# Editing an antibody Fv against a Nannocystis DUF971 protein

The target was a DUF971 domain-containing protein from Nannocystis.

Target sequence: MTVPVDLAHHVRDNALEIAWADGLRVRLPVPLLRGWCPCATCQGHAPGLRFHDHGDAITLGHAEEVGAYALGLRFSDGHDSGIFSWSFLRALAEGREPQRV

Starting Fv (heavy chain H: and light chain L:, each numbered sequentially): VH: QVHLEESGGGLVKPGGSLRLSCVASGFTFSDYGMSWIRQAPGKGLEWLSYIDRSPRIKSNADSMKGRFTISRDNARSSLYLQVHSLRVEDTAVYYCARNGYDSESDTDFLDHWGQGTLVTVSS VL: QSALTQPPSASGTPGQRVTISCSGSSSNIGRGNFHWYQQLPGTAPKLLIYSNNKRPSGVPDRFSGSRSGTSASLAISGLRSEDEADYYCAANERGANYIVFGTGTKVTVL

Folding the sequences together gives this model.
């Protein structure tokens, strides 16, 4: 259930649209994705994740699948270590706080 | 030898729809991202859309907002662009292109192009 | 930004060197890569230069590309009549799969 069937980067809207087989379809703003980046540089080693605001001008350069379990995102500020699991993205799409993988 | 062949263009009235197709040969289609580009008569090139090899990941230009949908069928080595609600300003030659990748510079470019298919939108 | 700026035309006689500039106003150009496409009259575009200065197989070495800051340049040395074409620069942010094209330059061989 957690693997998306479609991912569309809408350049003008600065958003990543994600769709799942169960019918959930959500546009996630790129600044939201950047702010929740789960990598160690962004989050450190604390048990909980925190949102870090990097401004609304952040855009998405590239999205690439990592194995069968996650999406790698590269942002316009040069940040490219963000690996977003499918369950992480699903939590964001449902408005839940994501969990560290 | 890489070859890309577009089809499905033609004359349509404003508000009409078309499905453009691009058949690939001479390479393993499922290993490459693909793009659509258009060129209005006497005008420059405009990138429209990209689809990755999976093919779950897409990128769309501002001009496509909701009217154009990219898709592919890897088993048939085919790329598609479904166009809806056509306007006179959509009159153009539509090209498919294969995305090459340079790992040294981490950049995509359009390494092979088809011959194009003409879409004319006129009442 | 919807396009990169190129001069609308350039010309030379056979054997001369012609250069074409390409400039952007976006901060993304300063960290991106430039590519060049040749479009002969009545034909599809063809990749001429990628990643600022690399030539694909089959492109003669009289075509060269360079980059300085947010600007790029295509040089055609030893100009030939078959070089008469439209030339488009393109750029993308590092890692991006979307592309911004230049306005195009028509090269005329006199």
């Amino acid at each position: 259930m957690t693997v998306p069937v479609d991912l569309a980067h809408h350049v003008r809207d600065n958003a990543l649209e994600i769709a799942w087989a169960d019918g959930l379809r959500v546009r996630l703003p790129v600044p939201l994705l950047r702010g929740w980046c789960p990598c160690a540089t962004c989050q450190g080693h604390a048990p909980g994740l925190r949102f870090h605001d990097h401004g609304d001008a952040i855009t998405l350069g590239h999205a690439e699948e990592v194995g069968a379990y996650a999406l790698g995102l590269r942002f316009s500020d040069g940040h490219d270590s963000g690996i977003f699991s499918w369950s992480f993205l699903r939590a964001l799409a449902e408005g839940r706080e994501p969990q560290r993988v | 030898q890489v070859h890309l062949e577009e089809s499905g263009g033609g004359l349509v009235k404003p508000g009409g729809s078309l499905r453009l197709s691009c058949v690939a040969s001479g390479f393993t289609f499922s290993d490459y991202g693909m793009s659509w580009i258009r060129q209005a008569p006497g005008k420059g090139l405009e990138w429209l859309s990209y689809i990755d090899r999976s093919p779950r990941i897409k990128s769309n230009a501002d001009s496509m907002k909701g009217r154009f949908t990219i898709s592919r069928d890897n088993a048939r080595s085919s790329l598609y662009l479904q166009v809806h609600s056509l306007r006179v300003e959509d009159t153009a030659v539509y090209y498919c292109a294969r995305n090459g990748y340079d790992s040294e510079s981490d950049t995509d470019f359009l390494d092979h192009w088809g011959q194009g298919t003409l879409v004319t939108v006129s009442s | 930004q919807s396009a990169l700026t190129q001069p609308p035309s350039a010309s030379g006689t056979p054997g001369q060197r012609v250069t074409i500039s390409c400039s952007g106003s976006s901060s993304n150009i300063g960290r991106g890569n430039f590519h060049w496409y040749q479009q002969l009259p009545g034909t599809a575009p063809k990749l001429l230069i990628y990643s600022n200065n690399k030539r694909p197989s089959g492109v003669p070495d009289r075509f060269s590309g360079s980059r300085s800051g947010t600007s790029a340049s295509l040089a055609i040395s030893g100009l030939r009549s078959e070089d008469e074409a439209d030339y488009y620069c393109a750029a993308n942010e590092r890692g991006a799969n979307y592309i911004v094209f230049g306005t195009g330059t028509k090269v005329t061989v006199l």

Every structure and outcome described here came from computation, and none from measurement.

## Design 1: H:R56M + L:Y98F

In CDR-H2, H:Arg56 lay against target Val5, paired its backbone with Leu7 and formed a salt bridge with Glu65. In CDR-L3, L:Tyr98 rested on target His9, Val11 and Gly61. They became methionine and phenylalanine, respectively.

Predicted affinity was far lower, and the starting Fv remained the parent. The variant could not be placed reliably on the target. Methionine cannot form a salt bridge, which was a plausible cause, but the missing tyrosine hydroxyl could also have contributed.

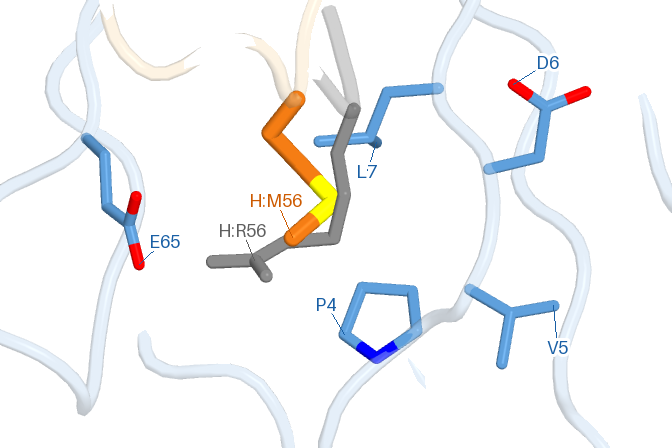
H:R56M, with the old side chain in gray, the new one in orange, and target Pro4, Val5, Asp6, Leu7 and Glu65 in blue. The close-ups each come from a single predicted structure, whose polar contacts are dashed; the text goes by what most predictions agree on, which may be fewer bonds.

## Design 2: H:S59H

H:Ser59 in CDR-H2, which only grazed target His9, was replaced by histidine.

The modelled interface improved, and this design became the parent. H:His59 both packed against target His9 and hydrogen-bonded to it. An imidazole reaches farther than a serine hydroxyl and offers a flat face as well as polar nitrogens, so it probably filled space that serine had left unused beside this target strand.

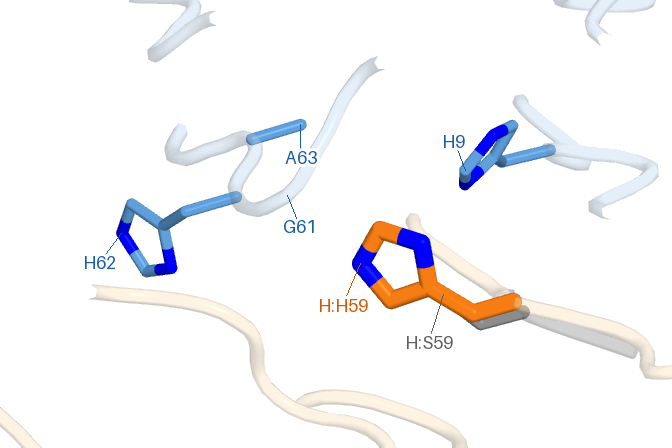
H:S59H beside target His9, Gly61, His62 and Ala63.

## Design 3: L:N97W

This edit put tryptophan in place of L:Asn97, a CDR-L3 residue that hydrogen-bonded to target His62.

Computed binding went down sharply, and the edit was dropped. No trustworthy bound structure emerged, so the reason was uncertain. The bulky indole may have been unable to fit, or to find a polar partner, where the small amide had sat.

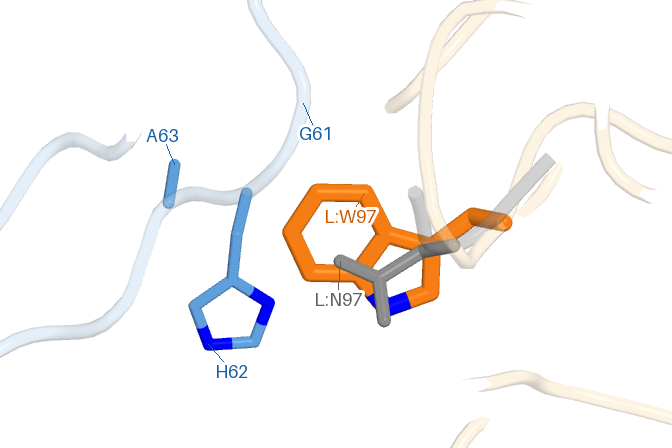
L:N97W with target Gly61, His62 and Ala63.

## Design 4: L:G95A

L:Gly95 in CDR-L3 made only glancing contact with target Gly61, His62 and Arg74. Changing it to alanine added a methyl group.

The result was a large predicted loss, so the parent stayed. The variant had no dependable binding orientation, and glycine's sparse contacts did not explain why. Glycine permits backbone angles that other residues resist, so an effect on the shape of this parent's loop was one possibility.

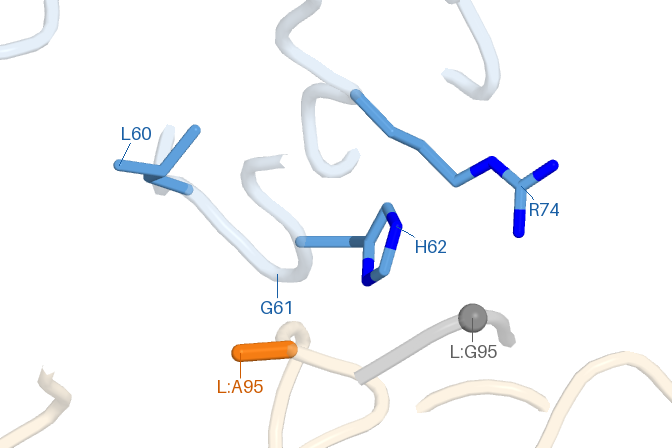
L:G95A laid onto the parent's pose, near target Leu60, Gly61, His62 and Arg74.

## Design 5: H:D52E + L:N97H

H:Asp52 in CDR-H2, which had no consistent target contact, was lengthened to glutamate. L:Asn97, hydrogen-bonded to target His62, became histidine.

Predicted affinity was far higher, and this became the parent, with H:S59H carried along. H:Glu52 packed against target His62 and Ala63, hydrogen-bonding to His62 and to the Ala63 backbone. L:His97 took different partners from the asparagine, hydrogen-bonding to target His9 and resting on Gly61.

The neighbors adjusted too. H:Tyr50 settled against target His62, H:Arg53 formed a salt bridge with target Glu64, and H:Ser54 met target Glu65. Packing was lost between H:Lys58 and target Ala8, L:Ala96 and target Gly61, and L:Tyr98 and target His9.

The extra methylene probably let the carboxylate reach the target's His62 strand, while histidine supplied a polar ring more compact than tryptophan. Neither edit was tested alone, so the credit belonged to the pair.

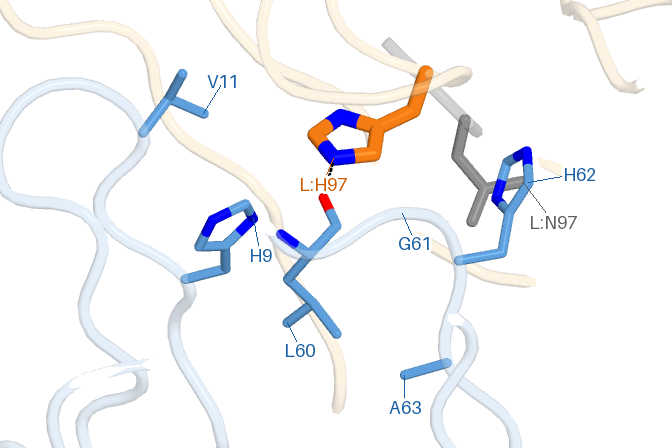
L:N97H among target His9, Val11, Leu60, Gly61, His62 and Ala63.

## Design 6: H:D108R + L:Y98F

H:Asp108 in CDR-H3 packed against and hydrogen-bonded to target His62, while L:Tyr98 now rested only on target Val11. They were changed to arginine and phenylalanine.

The combination was computed to be unfavorable and was not kept. L:Phe98 still covered target Val11, but H:Arg108 hardly reached target His62. H:Tyr50 also came off that histidine, and H:Glu52 lost its hydrogen bonds to the target. The damage clustered around target His62, suggesting that a long, positive side chain had upset the polar network there, although the edits were not separated.

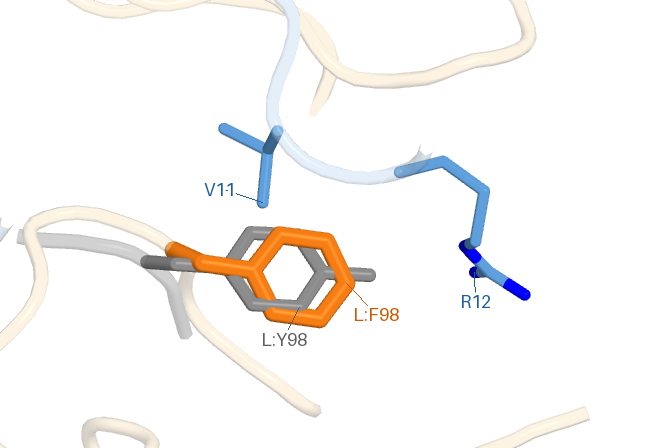
L:Y98F next to target Val11 and Arg12.

## Design 7: H:R56H

Histidine replaced H:Arg56. In this parent, the arginine hydrogen-bonded to the backbone of target Pro4, besides packing against Val5, pairing with the Leu7 backbone and forming its salt bridge with Glu65.

The modelled interface deteriorated greatly, and arginine was retained. H:His56 kept the backbone pairing with target Leu7, but the Pro4 and Val5 contacts vanished and the Glu65 salt bridge gave way to a hydrogen bond. Histidine is shorter and mostly neutral, so arginine's reach and charge probably both mattered. That reading also fitted the methionine in design 1.

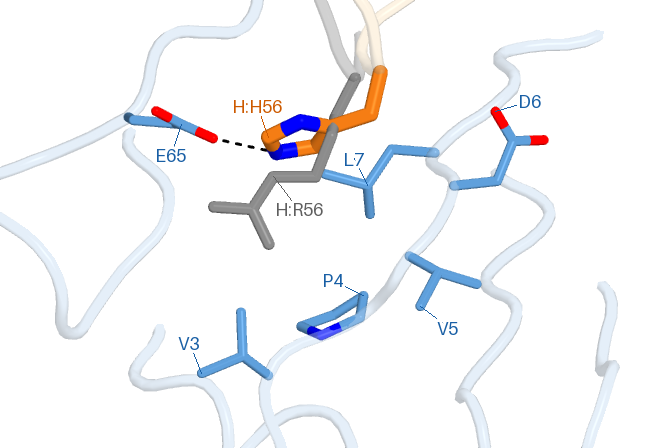
H:R56H with target Val3, Pro4, Val5, Asp6, Leu7 and Glu65.

## Design 8: H:S54L + L:R94F

H:Ser54 in CDR-H2, which sat against target Glu65, became leucine. L:Arg94 in CDR-L3 became phenylalanine. It had packed against target Val11 and Thr59, hydrogen-bonding to the Val11 backbone and, through its own backbone, to Thr59.

Computed binding fell steeply, leaving the parent unchanged. The predicted complex was too uncertain to show new contacts. Leucine would have put a greasy group beside a carboxylate, and phenylalanine's side chain could not donate a hydrogen bond, so either edit might have been responsible.

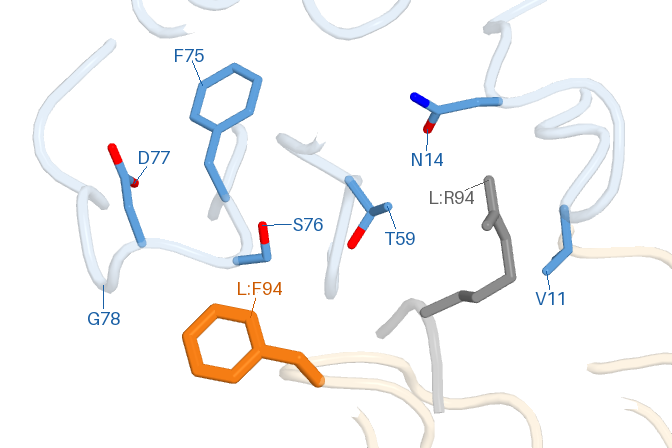
L:R94F laid onto the parent's pose, with target residues including Val11, Asn14, Thr59 and Ser76.

## Design 9: H:E52D + L:R31F

H:Glu52, which engaged target His62 and Ala63, was returned to aspartate. L:Arg31 in CDR-L1, just brushing target Ser76, became phenylalanine.

Predicted affinity was much lower, and both edits were discarded. The Fv shifted on the target, leaving H:Asp52 near the like charge of target Glu65 and L:Phe31 without a lasting contact. L:Ala96 regained target Gly61, but the contacts that H:Tyr50, H:Arg53 and H:Ser54 had gained in design 5 disappeared. Since L:His97 was still present, this supported a role for glutamate's extra length, though L:R31F prevented a clean test.

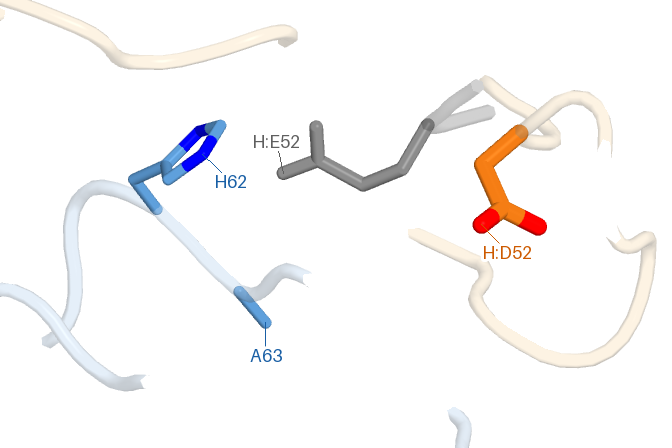
H:E52D beside target His62 and Ala63.

## Design 10: H:Y101R + H:D106Y

Both edits fell in CDR-H3. H:Tyr101, which hydrogen-bonded to target Arg74, became arginine, and H:Asp106, which only skimmed the same residue, became tyrosine.

This was a predicted loss, and the parent was kept. H:Arg101 packed against and hydrogen-bonded to target His62, while H:Tyr106 lay on target Arg74 and bonded to His62 through its backbone. In the framework, H:Asp62 gained a hydrogen bond to the target Arg12 backbone, and H:Trp47 lost target Val11.

The contacts did not readily explain the outcome. Adding a positive charge and removing a negative one near target Arg74 may have cost more than the new contacts returned.

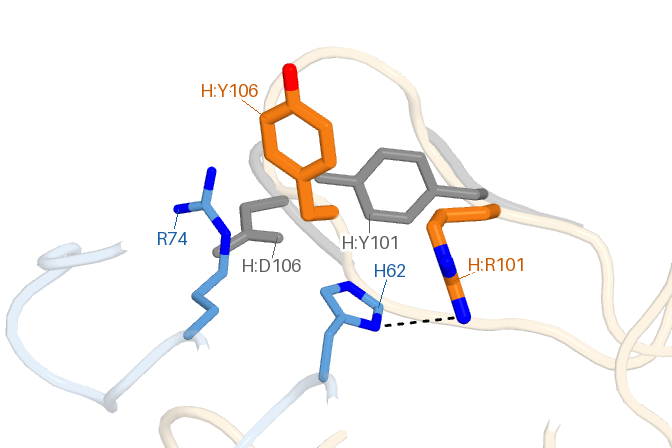
H:Y101R + H:D106Y with target His62 and Arg74.

## Design 11: H:S54K + H:H59S

Lysine replaced H:Ser54 next to target Glu65. H:His59, which packed against and hydrogen-bonded to target His9, reverted to serine.

The pair was computed to be strongly unfavorable and was set aside. No reliable arrangement of the complex was found, so there was no evidence that lysine paired with target Glu65. Undoing design 2 probably contributed. H:Ser54 may also have had little room to grow, but both leucine and lysine were tried only alongside another edit.

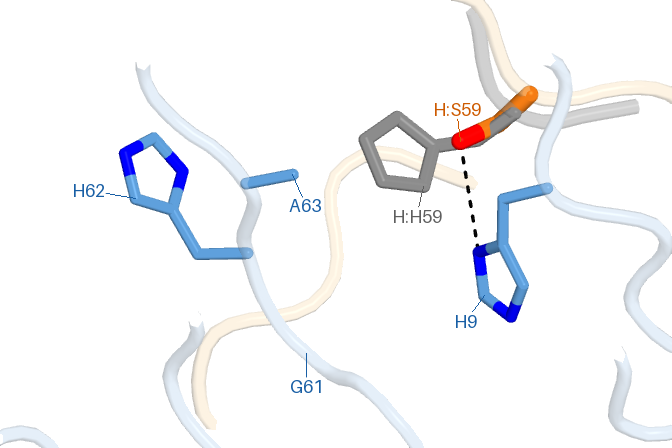
H:H59S near target His9, Gly61, His62 and Ala63.

## Design 12: H:K58S + L:G95V

H:Lys58 in CDR-H2 formed a salt bridge with target Asp6 and paired its backbone with Leu7 and His9. L:Gly95 now lightly touched target Thr59, Leu60 and Gly61. They became serine and valine.

Computed binding went down, and neither edit was carried forward. H:Ser58 preserved the backbone pairing but lost the salt bridge, while L:Val95 packed against target Thr59, Leu60 and Gly61. H:Asn60 gained a hydrogen bond to the target His9 backbone, and H:Trp47 slipped off target Val11.

The missing charge pair was a likely cause, though it was not isolated. Valine's fit in this parent argued against simple crowding as the explanation for the earlier alanine result.

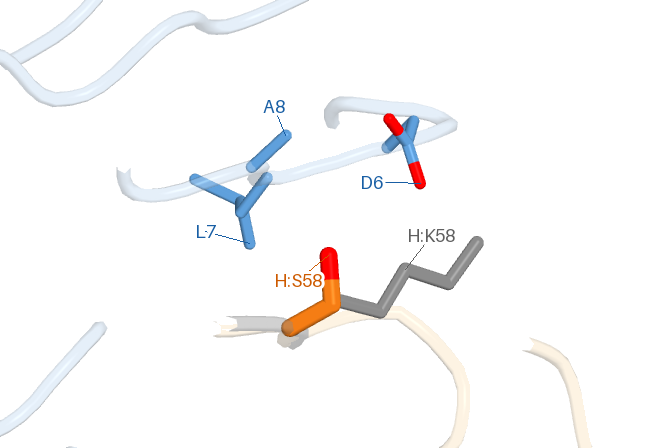
H:K58S alongside target Asp6, Leu7 and Ala8.

## Design 13: H:Y101D + L:I29W

H:Tyr101, the hydrogen-bond partner of target Arg74, became aspartate. L:Ile29 in CDR-L1, with no persistent target contact, became tryptophan.

The modelled interface deteriorated, so the parent stood. Neither new residue held on to the target. H:Tyr50 lost its packing and H:Asp108 its hydrogen bond at target His62, and H:Glu52 no longer packed against target Ala63. Despite its complementary charge, aspartate was probably too short to reach target Arg74. The tryptophan might also have disturbed the loops indirectly.

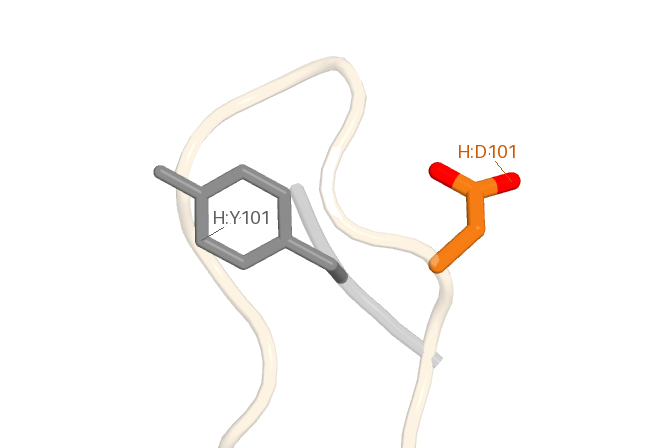
H:Y101D, with the parent laid onto the variant's pose and no target residue near enough to be drawn.

## Design 14: H:H59S + H:Y101L

H:His59, seated against target His9, again became serine. This time it was joined by leucine in place of H:Tyr101, which hydrogen-bonded to target Arg74.

A large predicted loss followed, and the edits were dropped. H:Ser59 hydrogen-bonded to target His9 but lacked the ring's packing, and H:Leu101 made no stable contact. H:Tyr50 left target His62, and H:Glu52 lost its hydrogen bonds there and to the Ala63 backbone. The two replaced rings may have helped seat the neighboring network, in addition to making their own contacts.

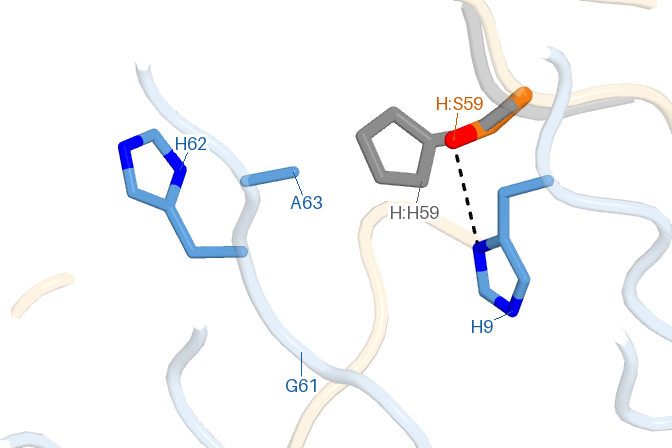
H:H59S with target His9, Gly61, His62 and Ala63.

## Design 15: H:I57V

H:Ile57 in CDR-H2 nestled among target Leu7, Ala63, Glu64 and Leu71. Valine shortened it by one carbon.

Predicted affinity was lower, and isoleucine stayed. H:Val57 still touched target Leu7 and Ala63 but no longer reached Glu64 or Leu71. Isoleucine's terminal methyl apparently helped fill this largely hydrophobic patch across the target's strands.

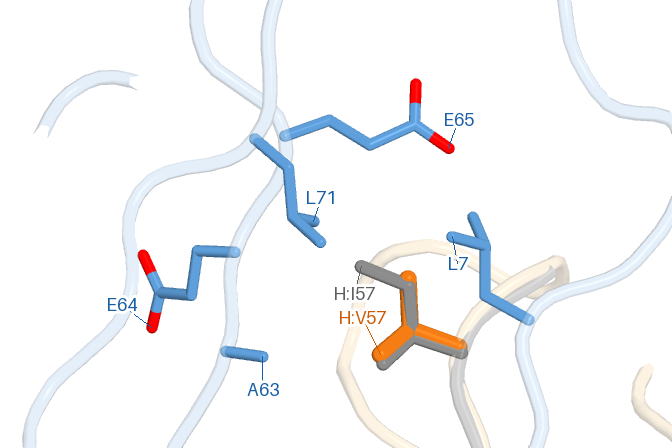
H:I57V among target Leu7, Ala63, Glu64, Glu65 and Leu71.

## The resulting Fv: H:D52E + H:S59H + L:N97H

Design 5 was the best overall, with far higher predicted affinity than the start and a confidently modelled interface.

Final sequence: VH: QVHLEESGGGLVKPGGSLRLSCVASGFTFSDYGMSWIRQAPGKGLEWLSYIERSPRIKHNADSMKGRFTISRDNARSSLYLQVHSLRVEDTAVYYCARNGYDSESDTDFLDHWGQGTLVTVSS VL: QSALTQPPSASGTPGQRVTISCSGSSSNIGRGNFHWYQQLPGTAPKLLIYSNNKRPSGVPDRFSGSRSGTSASLAISGLRSEDEADYYCAANERGAHYIVFGTGTKVTVL

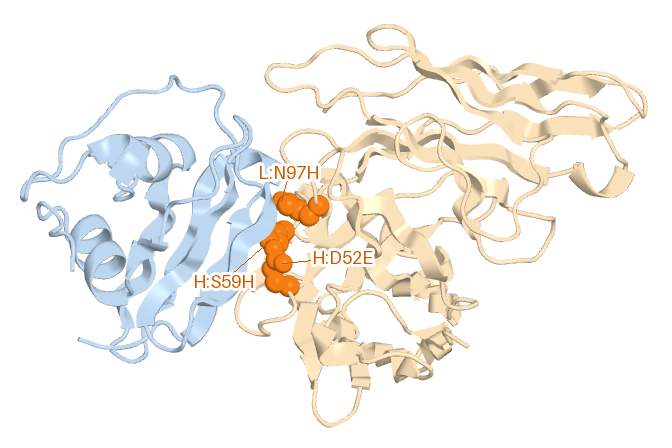
The whole final complex, with the target in pale blue, the binder in pale orange and the side chains that differ from the start as orange spheres.

## What this target wanted from a binder

The predictions favored a binder whose CDR-H2 and adjoining framework paired, backbone to backbone, with target Leu7, His9 and Val11. Side chains along that stretch mattered as well. The preferred set was H:Arg56 reaching target Glu65, H:Ile57 filling the patch around target Leu7 and Leu71, and H:His59 lying on target His9, each supported by a single edit. A paired edit also pointed to a positive H:Lys58 opposite target Asp6.

Around target His62, the predictions favored a polar network of H:Glu52 and H:Asp108, with H:Tyr50 packed alongside. It was flanked by H:Tyr101 at target Arg74, L:His97 at target His9 and Gly61, and L:Arg94 at target Val11 and Thr59. These preferences rested mostly on paired edits and were less certain individually.

The predictions went against shortening side chains that only just reached the target, giving up salt bridges, adding positive charge in CDR-H3 near target His62 and Arg74, and replacing polar CDR-L3 contacts with large hydrophobic rings. They also favored leaving H:Ser54 and L:Gly95 small. New contacts alone did not guarantee higher predicted affinity, and several predicted losses came with a loosening of the network around target His62.